# Shaping a nanobody against a NIPSNAP domain protein

The starting design is a 121-residue nanobody that rests all three of its binding loops, CDR1, CDR2 and CDR3, on a NIPSNAP domain-containing protein from Gammaproteobacteria. All structures and binding effects here are computed predictions, with no experimental measurement behind them.

Target sequence: MKIVELREYRIKPGKTAEWLSWMREELLPYQRSKGMIIIDTYVRQNEDGSDSFIWLREFASESVRQQVYANTYDQWWVTNIRPRVFTLIEEDSISVKLLQPVEL

Starting binder sequence: ELQLVESGGGLVQAGGSLTVSCAASGSGFSNYIVGWSRQAPGKERELVAEIKPNGGTHYADTVKGRFTISRDNAKNTLYLQMNSLKPEDTAMYYCAAKRFENEFTRPKEYWGQGTQVTVSG

Predicted complex (target, then binder):
């Protein structure tokens, strides 16, 4: 069963351009190279003036999702990438919701 | 979810070879990063090798070129072939499996009980 992740992160003040540049130039290419399918990416300007990054990732099944995660996220990622993410993204704001696509 | 049982440890002469195995029970072995860590007396546990579902591997610098990790997903089994063994390879060798639920949280980890490898000179 196909799964879509709806992901939302609040971006730290003043970091939106840096986050988007890093996503475009390094993170998304890396994630795609490991089999991740990115549907769309968005920025929402919140009422308090902050920005949130919203994006959708797709997987053919939960088993495929687990395999893509295992191929993408490892000790290298934990050591070298995740700390940089938390210099740009509010950790306590991270939201991930799993959706089932429906045909209407 | 996974239970892991190591086997194949023992006493081996320096310069010799040994294969240790890890049998997994439970579901989804093929979806985990699986690997070997070791702990020598008086030292901290250290990562030796890992292998991803797609076959991608990582080795500690101290074992590169001497050790080979492999997995057989059909048999739910992980292997470590150890060649050119040195006394400093003497340790308890632990099998581990990692599953990420989220790239921002710690992975779920499952560990075996360990198998002793002793390299005598």
């Amino acid at each position: 069963m196909k799964i879509v992740e709806l992901r939302e992160y609040r971006i730290k003040p003043g970091k939106t351009a840096e986050w988007l540049s890093w996503m475009r130039e390094e993170l998304l290419p890396y994630q795609r190279s490991k089999g991740m399918i990115i549907i769309d990416t968005y920025v929402r300007q919140n009422e308090d003036g902050s920005d949130s990054f919203i994006w959708l990732r797709e997987f053919a099944s939960e088993s495929v999702r687990q395999q893509v995660y295992a191929n993408t996220y490892d000790q290298w990622w934990v050591t070298n990438i995740r700390p940089r993410v938390f210099t740009l993204i509010e950790e306590d704001s991270i939201s991930v919701k799993l959706l089932q696509p429906v045909e209407l | 979810e996974l239970q892991l049982v190591e086997s194949g440890g023992g006493l081996v002469q320096a310069g010799g070879s040994l294969t240790v195995s890890c049998a997994a029970s439970g579901s989804g072995f093929s979806n985990y990063i699986v690997g070997w860590s070791r702990q020598a007396p008086g030292k901290e546990r250290e990562l030796v090798a890992e292998i991803k579902p797609n076959g991608g591997t990582h080795y500690a610098d101290t074992v590169k070129g001497r050790f080979t990790i492999s997995r057989d997903n059909a048999k739910n089994t992980l292997y470590l072939q150890m060649n050119s063994l040195k006394p400093e390879d003497t340790a308890m060798y632990y099998c581990a499996a990692k599953r990420f639920e989220n790239e921002f949280t710690r992975p779920k980890e499952y560990w075996g009980q360990g198998t002793q490898v002793t390299v005598s000179g």

Numbering runs sequentially along each chain and follows no antibody scheme. In CDR1, Asn31 hydrogen-bonds to target Ser63 and Gln67. In CDR2, Lys52, Pro53 and Asn54 gather around target Asn71. In CDR3, Glu103 forms salt bridges with target Arg7 and Arg57, while Phe104 lies against target Tyr9, Val85, Phe86 and Ile94.

Each trial makes substitutions in the parent sequence, meaning the best binder so far, and is judged against it.

## Trial 1: asparagine 31 to threonine, isoleucine 33 to leucine, lysine 52 to threonine

Besides its hydrogen bonds, Asn31 touches target Gln66, and Ile33 meets target Ala70 and Asp74. Lys52 forms a salt bridge with that aspartate but lies near the like-charged target Lys34. Together, these substitutions are predicted to improve binding.

The binder shifts: Thr31 meets target Glu62, Leu33 touches target Ala70, and Thr52 and the Asn54 backbone hydrogen-bond to target Gln67. Relief of charge repulsion may contribute, though no substitution is isolated. All three are carried forward.

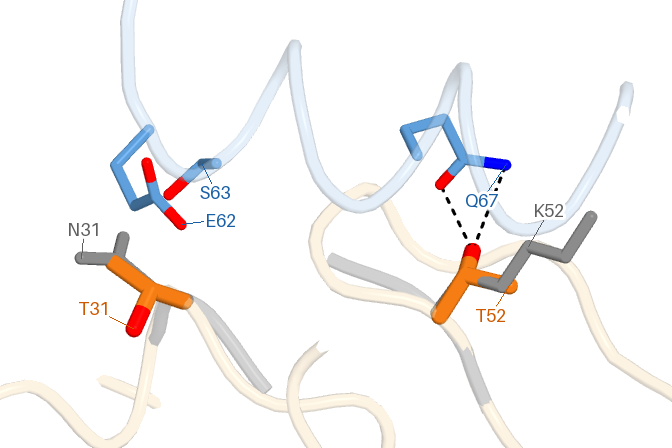
Asparagine 31 and lysine 52 to threonine, with the old binder overlaid on the new pose: old side chains gray, new ones orange, and target Glu62, Ser63 and Gln67 blue. These views use one predicted model apiece and draw its polar contacts as dashes; the discussion ignores those that don't recur across predictions.

## Trial 2: proline 53 to glutamine, glutamate 103 to tyrosine, phenylalanine 104 to asparagine

Pro53 now touches target Ser63, Glu103 pairs with target Arg7 and Arg57, and Phe104 occupies its largely hydrophobic patch. After these substitutions, the binder is expected to bind far more loosely.

No reliable pose emerges. Removing both a paired charge and an aromatic ring is a plausible cause, but the individual effects cannot be separated.

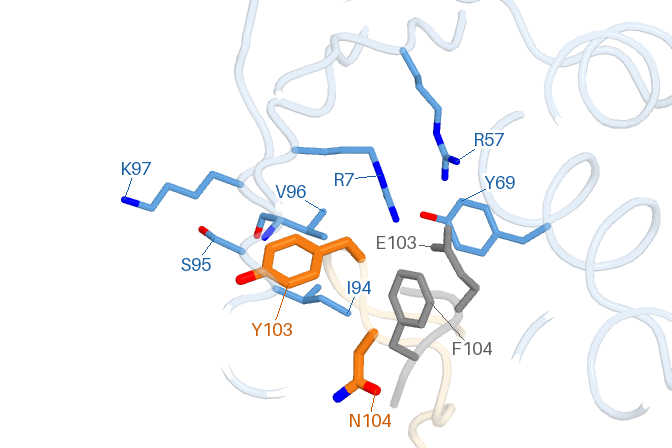
Glutamate 103 to tyrosine and phenylalanine 104 to asparagine, overlaid on the parent pose near target Arg7, Arg57, Tyr69 and Ile94.

## Trial 3: phenylalanine 104 to leucine

The Phe104 ring nestles among target Tyr9, Arg82, Val85, Phe86 and Ile94. With leucine there, the binder is predicted to bind the target much less readily.

Leu104 keeps most of those neighbours, trading target Arg82 for Trp77. Elsewhere, hydrogen bonds from Asn54 to target Gln67 and from Glu103 to target Tyr69 disappear. Hydrophobicity alone seems insufficient, and a broad, flat ring probably fills this site better than a branched chain.

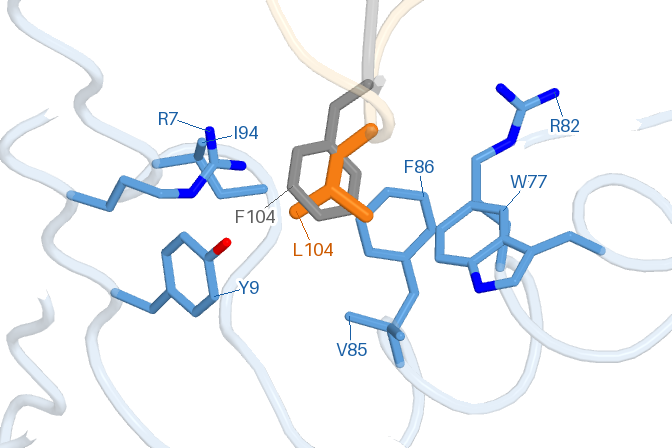
Phenylalanine 104 to leucine, among target Tyr9, Trp77, Arg82, Val85, Phe86 and Ile94.

## Trial 4: serine 30 to aspartate

Ser30 hydrogen-bonds through its backbone to target Ser63. Bearing the aspartate substitution, the binder is expected to bind the target more strongly.

Asp30 makes the same backbone bond, so the contacts do not explain the gain. Target Ser63 lies near the start of a helix, where a nearby negative charge is often favorable, and that may play a part. Asp30 joins the parent sequence.

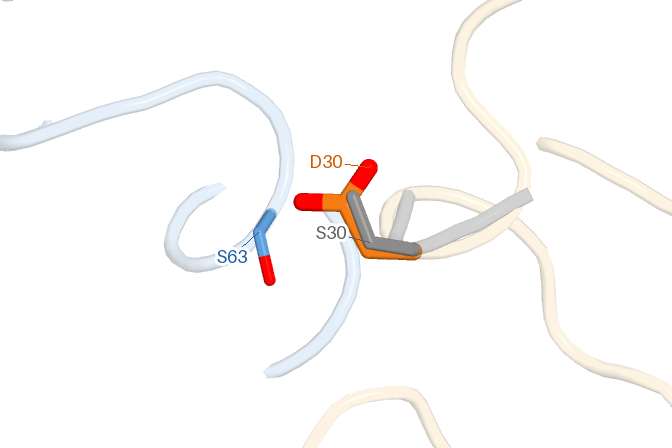
Serine 30 to aspartate, beside target Ser63.

## Trial 5: leucine 33 to isoleucine

Leu33 rests against target Ala70. The isoleucine variant is modelled as a binder about equivalent to the parent sequence.

Ile33 only grazes that alanine, and binder Phe100 loses contact with it, suggesting that packing here contributes little. The parent sequence keeps leucine.

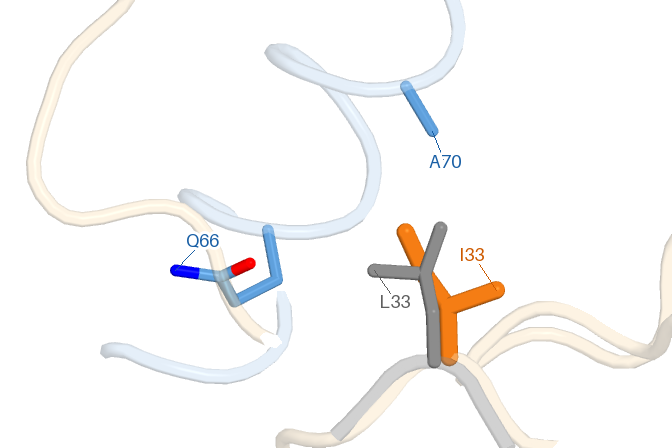
Leucine 33 to isoleucine, near target Gln66 and Ala70.

## Trial 6: threonine 31 to asparagine, asparagine 54 to tyrosine

Thr31 touches target Glu62 and Ser63, while Asn54 lies against target Gln67 and makes a backbone hydrogen bond to it. In brief, the prediction for this pair is much worse.

Asn31 hydrogen-bonds to target Ser63 and Gln67, and Tyr54 meets target Gln67 and Asn71. Thr52 switches its bond from target Gln67 to Asn71, and Phe100 loses its backbone bond to target Arg65. These rearrangements may outweigh the new bonds, but this trial cannot assign the cause to either substitution.

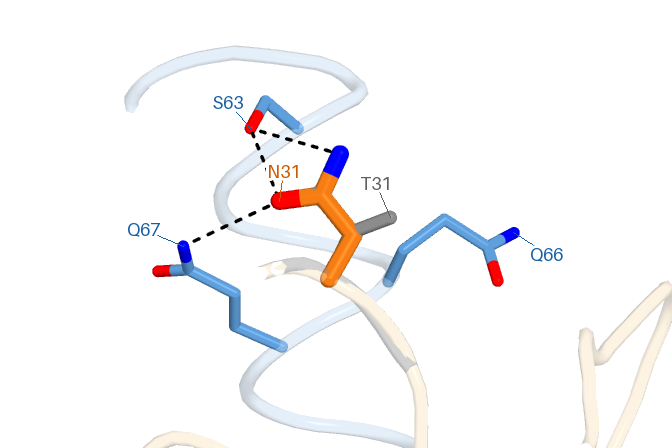
Threonine 31 to asparagine near target Ser63, Gln66 and Gln67, with the old binder overlaid on the new pose.

## Trial 7: threonine 31 to leucine, asparagine 102 to methionine

Thr31 sits against target Glu62 and Ser63, and Asn102 against target Val96. These substitutions are predicted to impair binding severely.

Met102 keeps the valine contact, while Leu31 meets target Ser63, Gln66 and Gln67. The binder moves, and Thr52 and Asn54 lose their hydrogen bonds to target Gln67. Both larger replacements for Thr31 accompany a disturbed CDR2, hinting that a compact residue fits best, although neither is tested alone.

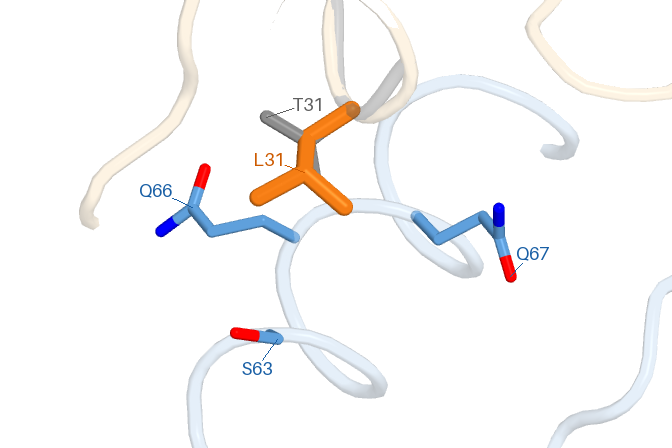
Threonine 31 to leucine near target Ser63, Gln66 and Gln67, with the old binder overlaid on the new pose.

## Trial 8: arginine 99 to serine

Arg99, in CDR3, lies against target Gln66. After the change to serine, the binder is predicted to bind more loosely.

Ser99 scarcely reaches that glutamine. Thr31 leaves target Glu62, and the CDR2 hydrogen bonds to target Gln67 are lost. Arginine's length, or its positive charge near target Glu62, may keep the loops aligned along this helix.

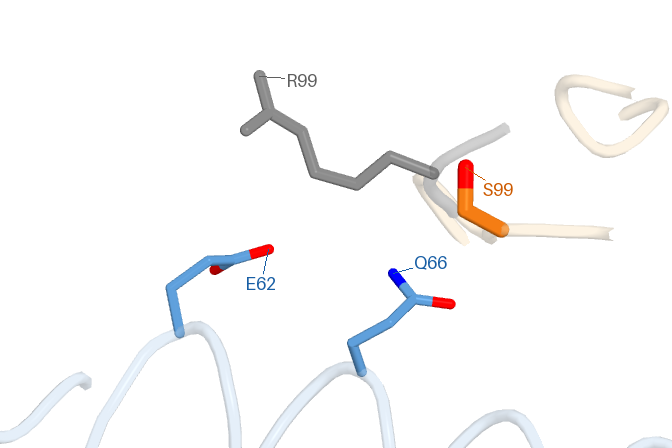
Arginine 99 to serine, near target Glu62 and Gln66.

## Trial 9: arginine 99 to leucine

The same Arg99, resting on target Gln66, now gives way to a hydrophobic side chain. With leucine, the binder is predicted to bind the target far less readily.

Leu99 preserves the glutamine contact, yet Thr31 again leaves target Glu62 and the same CDR2 bonds break. Packing alone therefore seems inadequate, which points toward a role for arginine's charged tip.

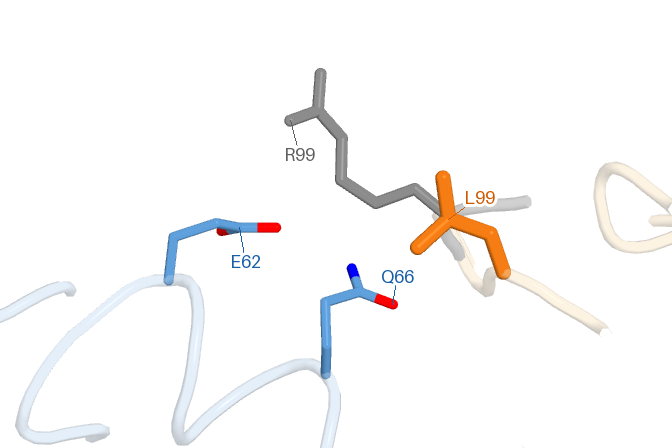
Arginine 99 to leucine, near target Glu62 and Gln66.

## Trial 10: leucine 33 to isoleucine, asparagine 54 to tyrosine

Leu33 touches target Ala70, and Asn54 contacts only target Gln67. Bearing both substitutions, the binder is expected to bind the target more strongly.

Tyr54 keeps the backbone bond to target Gln67 and spreads across target Ser63 and Val64, while Ile33 makes only glancing contact. Because isoleucine alone is neutral in trial 5, the ring's wider coverage of the helix probably supplies the gain. That also suggests the loss in trial 6 arises from Asn31 or its pairing with tyrosine. Ile33 and Tyr54 are carried forward.

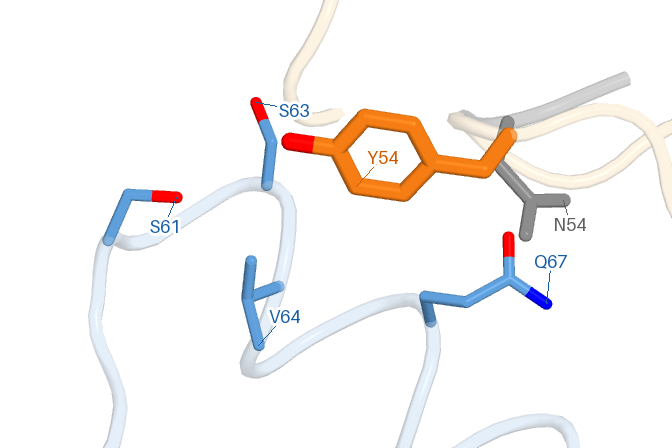
Asparagine 54 to tyrosine, beside target Ser61, Ser63, Val64 and Gln67.

## Trial 11: glycine 55 to glutamine, arginine 99 to leucine, phenylalanine 100 to histidine

Gly55 brushes target Gln67, and Arg99 touches target Gln66. Phe100 lies against target Gln66 and Tyr69, with backbone bonds to target Arg65 and Gln66. This variant is modelled as a badly compromised binder.

Its placement is too uncertain for contacts to be read. Leu99, already unfavorable alone, could account for the loss, leaving the other effects unknown.

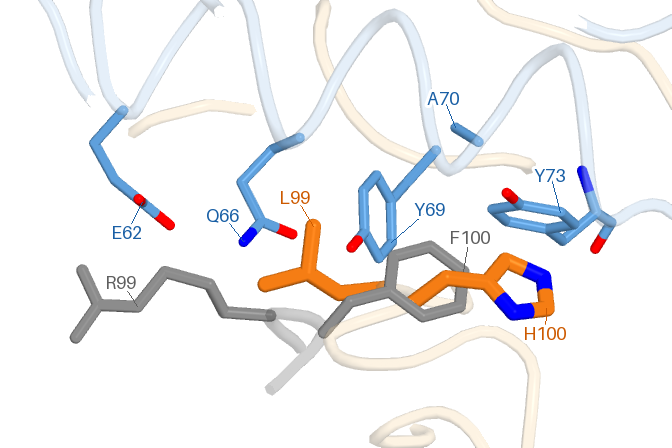
Phenylalanine 100 to histidine and arginine 99 to leucine, near target Glu62, Gln66, Tyr69 and Tyr73.

## Trial 12: threonine 52 to asparagine, glutamate 103 to aspartate

Thr52 hydrogen-bonds to target Gln67. Beyond its salt bridges, Glu103 hydrogen-bonds to target Tyr73 and touches target Trp77. The predicted verdict on this pair is far worse.

No dependable pose is found. Aspartate retains the charge but is one carbon shorter, so it may fail to reach target Arg7, Arg57 and Tyr73 together. Asn52 may also contribute.

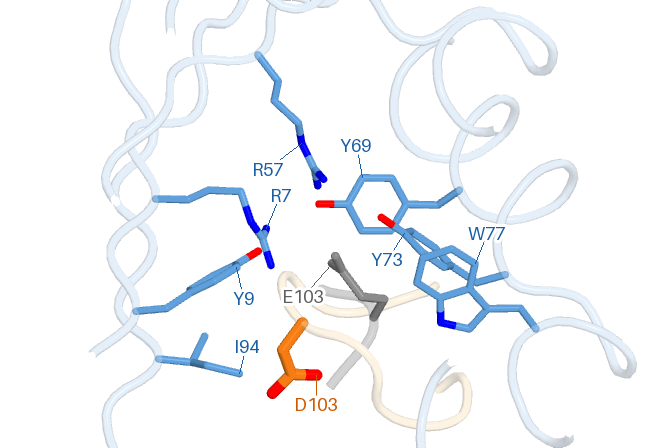
Glutamate 103 to aspartate, among target Arg7, Arg57, Tyr73 and Trp77.

## Trial 13: proline 53 to histidine, tyrosine 54 to threonine, phenylalanine 104 to leucine

Pro53 and Tyr54 cover the helix around target Ser63, while Phe104 fills the patch around target Phe86. These substitutions are predicted to weaken binding greatly.

The binder has no well-defined position on the target. Leu104 is costly by itself in trial 3, and removing the Tyr54 ring and the rigid proline may compound the problem.

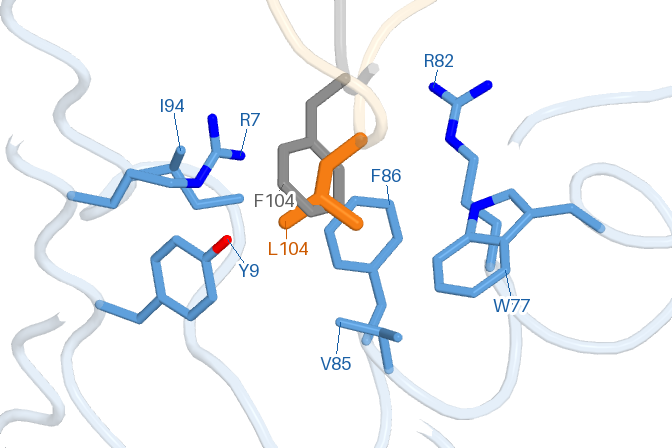
Phenylalanine 104 to leucine, surrounded by target Tyr9, Val85, Phe86 and Ile94.

## Trial 14: threonine 52 to serine, glycine 55 to methionine, arginine 99 to tyrosine

Thr52 hydrogen-bonds to target Gln67, Gly55 skims the same residue, and Arg99 meets target Gln66. After these substitutions, the binder is expected to bind much more loosely.

Ser52 keeps the bond, Met55 adds little contact, and Tyr99 gains hydrogen bonds to target Glu62 and Arg65. Phe100 trades packing against target Gln66 for Ala70. These contacts do not explain so large a loss, though removal of arginine's charge would fit the earlier trials.

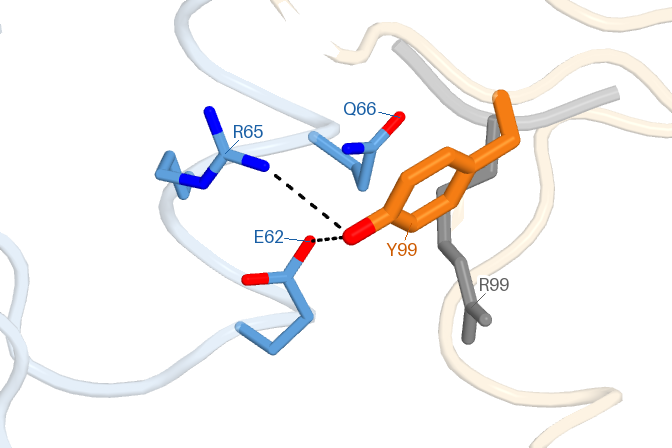
Arginine 99 to tyrosine, beside target Glu62, Arg65 and Gln66.

## Trial 15: aspartate 30 to serine, tyrosine 54 to asparagine, glutamate 103 to aspartate

In the current parent sequence, Asp30 bonds to target Ser63 through both backbone and side chain. Tyr54 covers the same helix, and Glu103 bridges target Arg7 and Arg57. So altered, the binder is predicted to bind the target far less readily.

There is no trustworthy pose to inspect. Two apparently helpful substitutions are reversed, so the shorter Asp103 is again a suspect without being isolated.

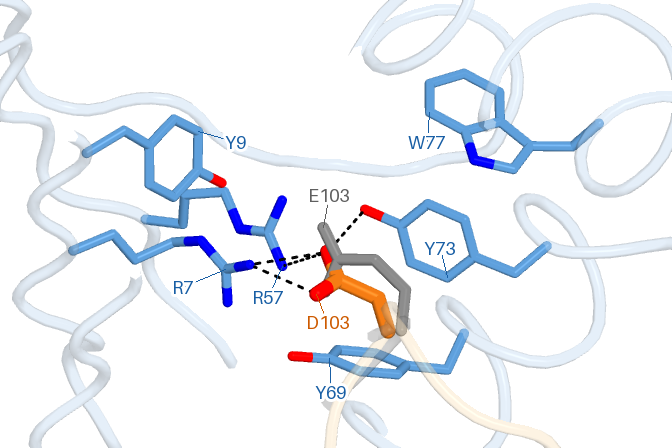
Glutamate 103 to aspartate, near target Arg7, Arg57, Tyr69 and Tyr73.

## Trial 16: glycine 55 to leucine, arginine 99 to serine

Gly55 lies at the edge of target Gln67, and Arg99 rests on target Gln66. Bearing these substitutions, the binder is expected to bind the target much less strongly.

Its pose is unresolved. Ser99 alone costs less in an earlier parent sequence, so Leu55 may add harm, perhaps by restricting a backbone that needs glycine's flexibility.

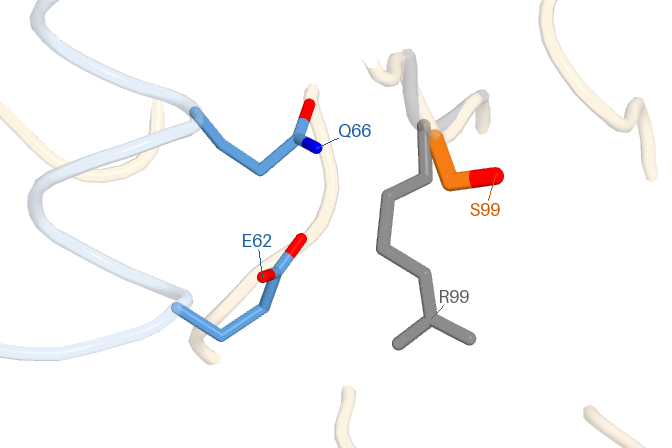
Arginine 99 to serine, overlaid on the parent pose near target Glu62 and Gln66.

## Trial 17: phenylalanine 104 to arginine

Phe104 contacts target Tyr9, Arg82, Val85, Phe86 and Ile94. The arginine variant is modelled as a severely compromised binder.

No convincing bound arrangement appears. Burying a positive charge among hydrophobic side chains, close to the target's own arginines, is probably costly, as is losing the ring.

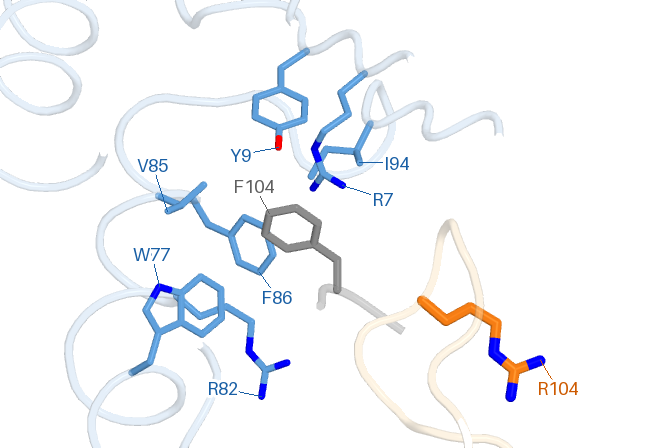
Phenylalanine 104 to arginine, overlaid on the parent pose among target Arg7, Tyr9, Arg82 and Phe86.

## Trial 18: aspartate 30 to threonine, phenylalanine 104 to valine

Asp30 hydrogen-bonds to target Ser63, and Phe104 sits in the patch around target Phe86. Put briefly, the prediction is far worse.

The new contacts cannot be assigned reliably. Valine is smaller even than leucine and probably leaves the patch underfilled, while losing Asp30 may add to the cost.

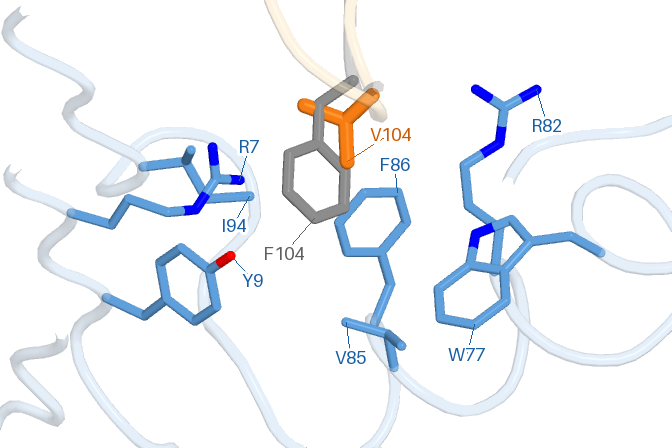
Phenylalanine 104 to valine, among target Tyr9, Val85, Phe86 and Ile94.

## The best design and what the target wants

The variant from trial 10 ranks highest, with a confidently modelled interface and far better predicted binding than the start. Its net substitutions are serine 30 to aspartate, asparagine 31 to threonine, lysine 52 to threonine and asparagine 54 to tyrosine. Position 33 is back to isoleucine.

Final binder sequence: ELQLVESGGGLVQAGGSLTVSCAASGSGFDTYIVGWSRQAPGKERELVAEITPYGGTHYADTVKGRFTISRDNAKNTLYLQMNSLKPEDTAMYYCAAKRFENEFTRPKEYWGQGTQVTVSG

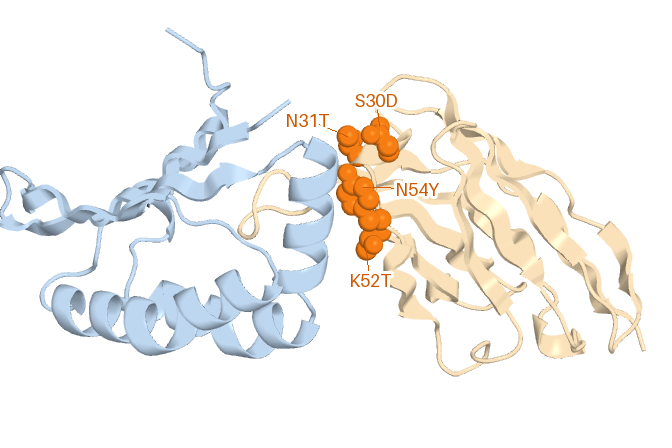
The whole final complex, with the target pale blue, the binder pale orange and side chains that differ from the start as orange spheres.

The predictions favor a binder that holds two neighbouring surfaces. On the first, CDR3 places a phenylalanine at 104 against target Tyr9, Val85, Phe86 and Ile94, and a glutamate at 103 within reach of target Arg7 and Arg57. Single substitutions support the ring, whereas the case for glutamate rests on its contacts and on combined changes.

On the second, the target helix from Glu62 to Gln67, the predictions favor a binder with aspartate at 30, arginine at 99 and tyrosine at 54. Less directly, they favor compact threonines at 31 and 52, and keeping Pro53, Gly55 and Phe100. Position 33 accepts leucine or isoleucine.

They argue against shrinking or charging residue 104, replacing Arg99 with a neutral residue and, more tentatively, shortening Glu103 or enlarging Thr31. They also disfavor changes that pull CDR2 out of its hydrogen bonds with target Gln67, even when new contacts form elsewhere.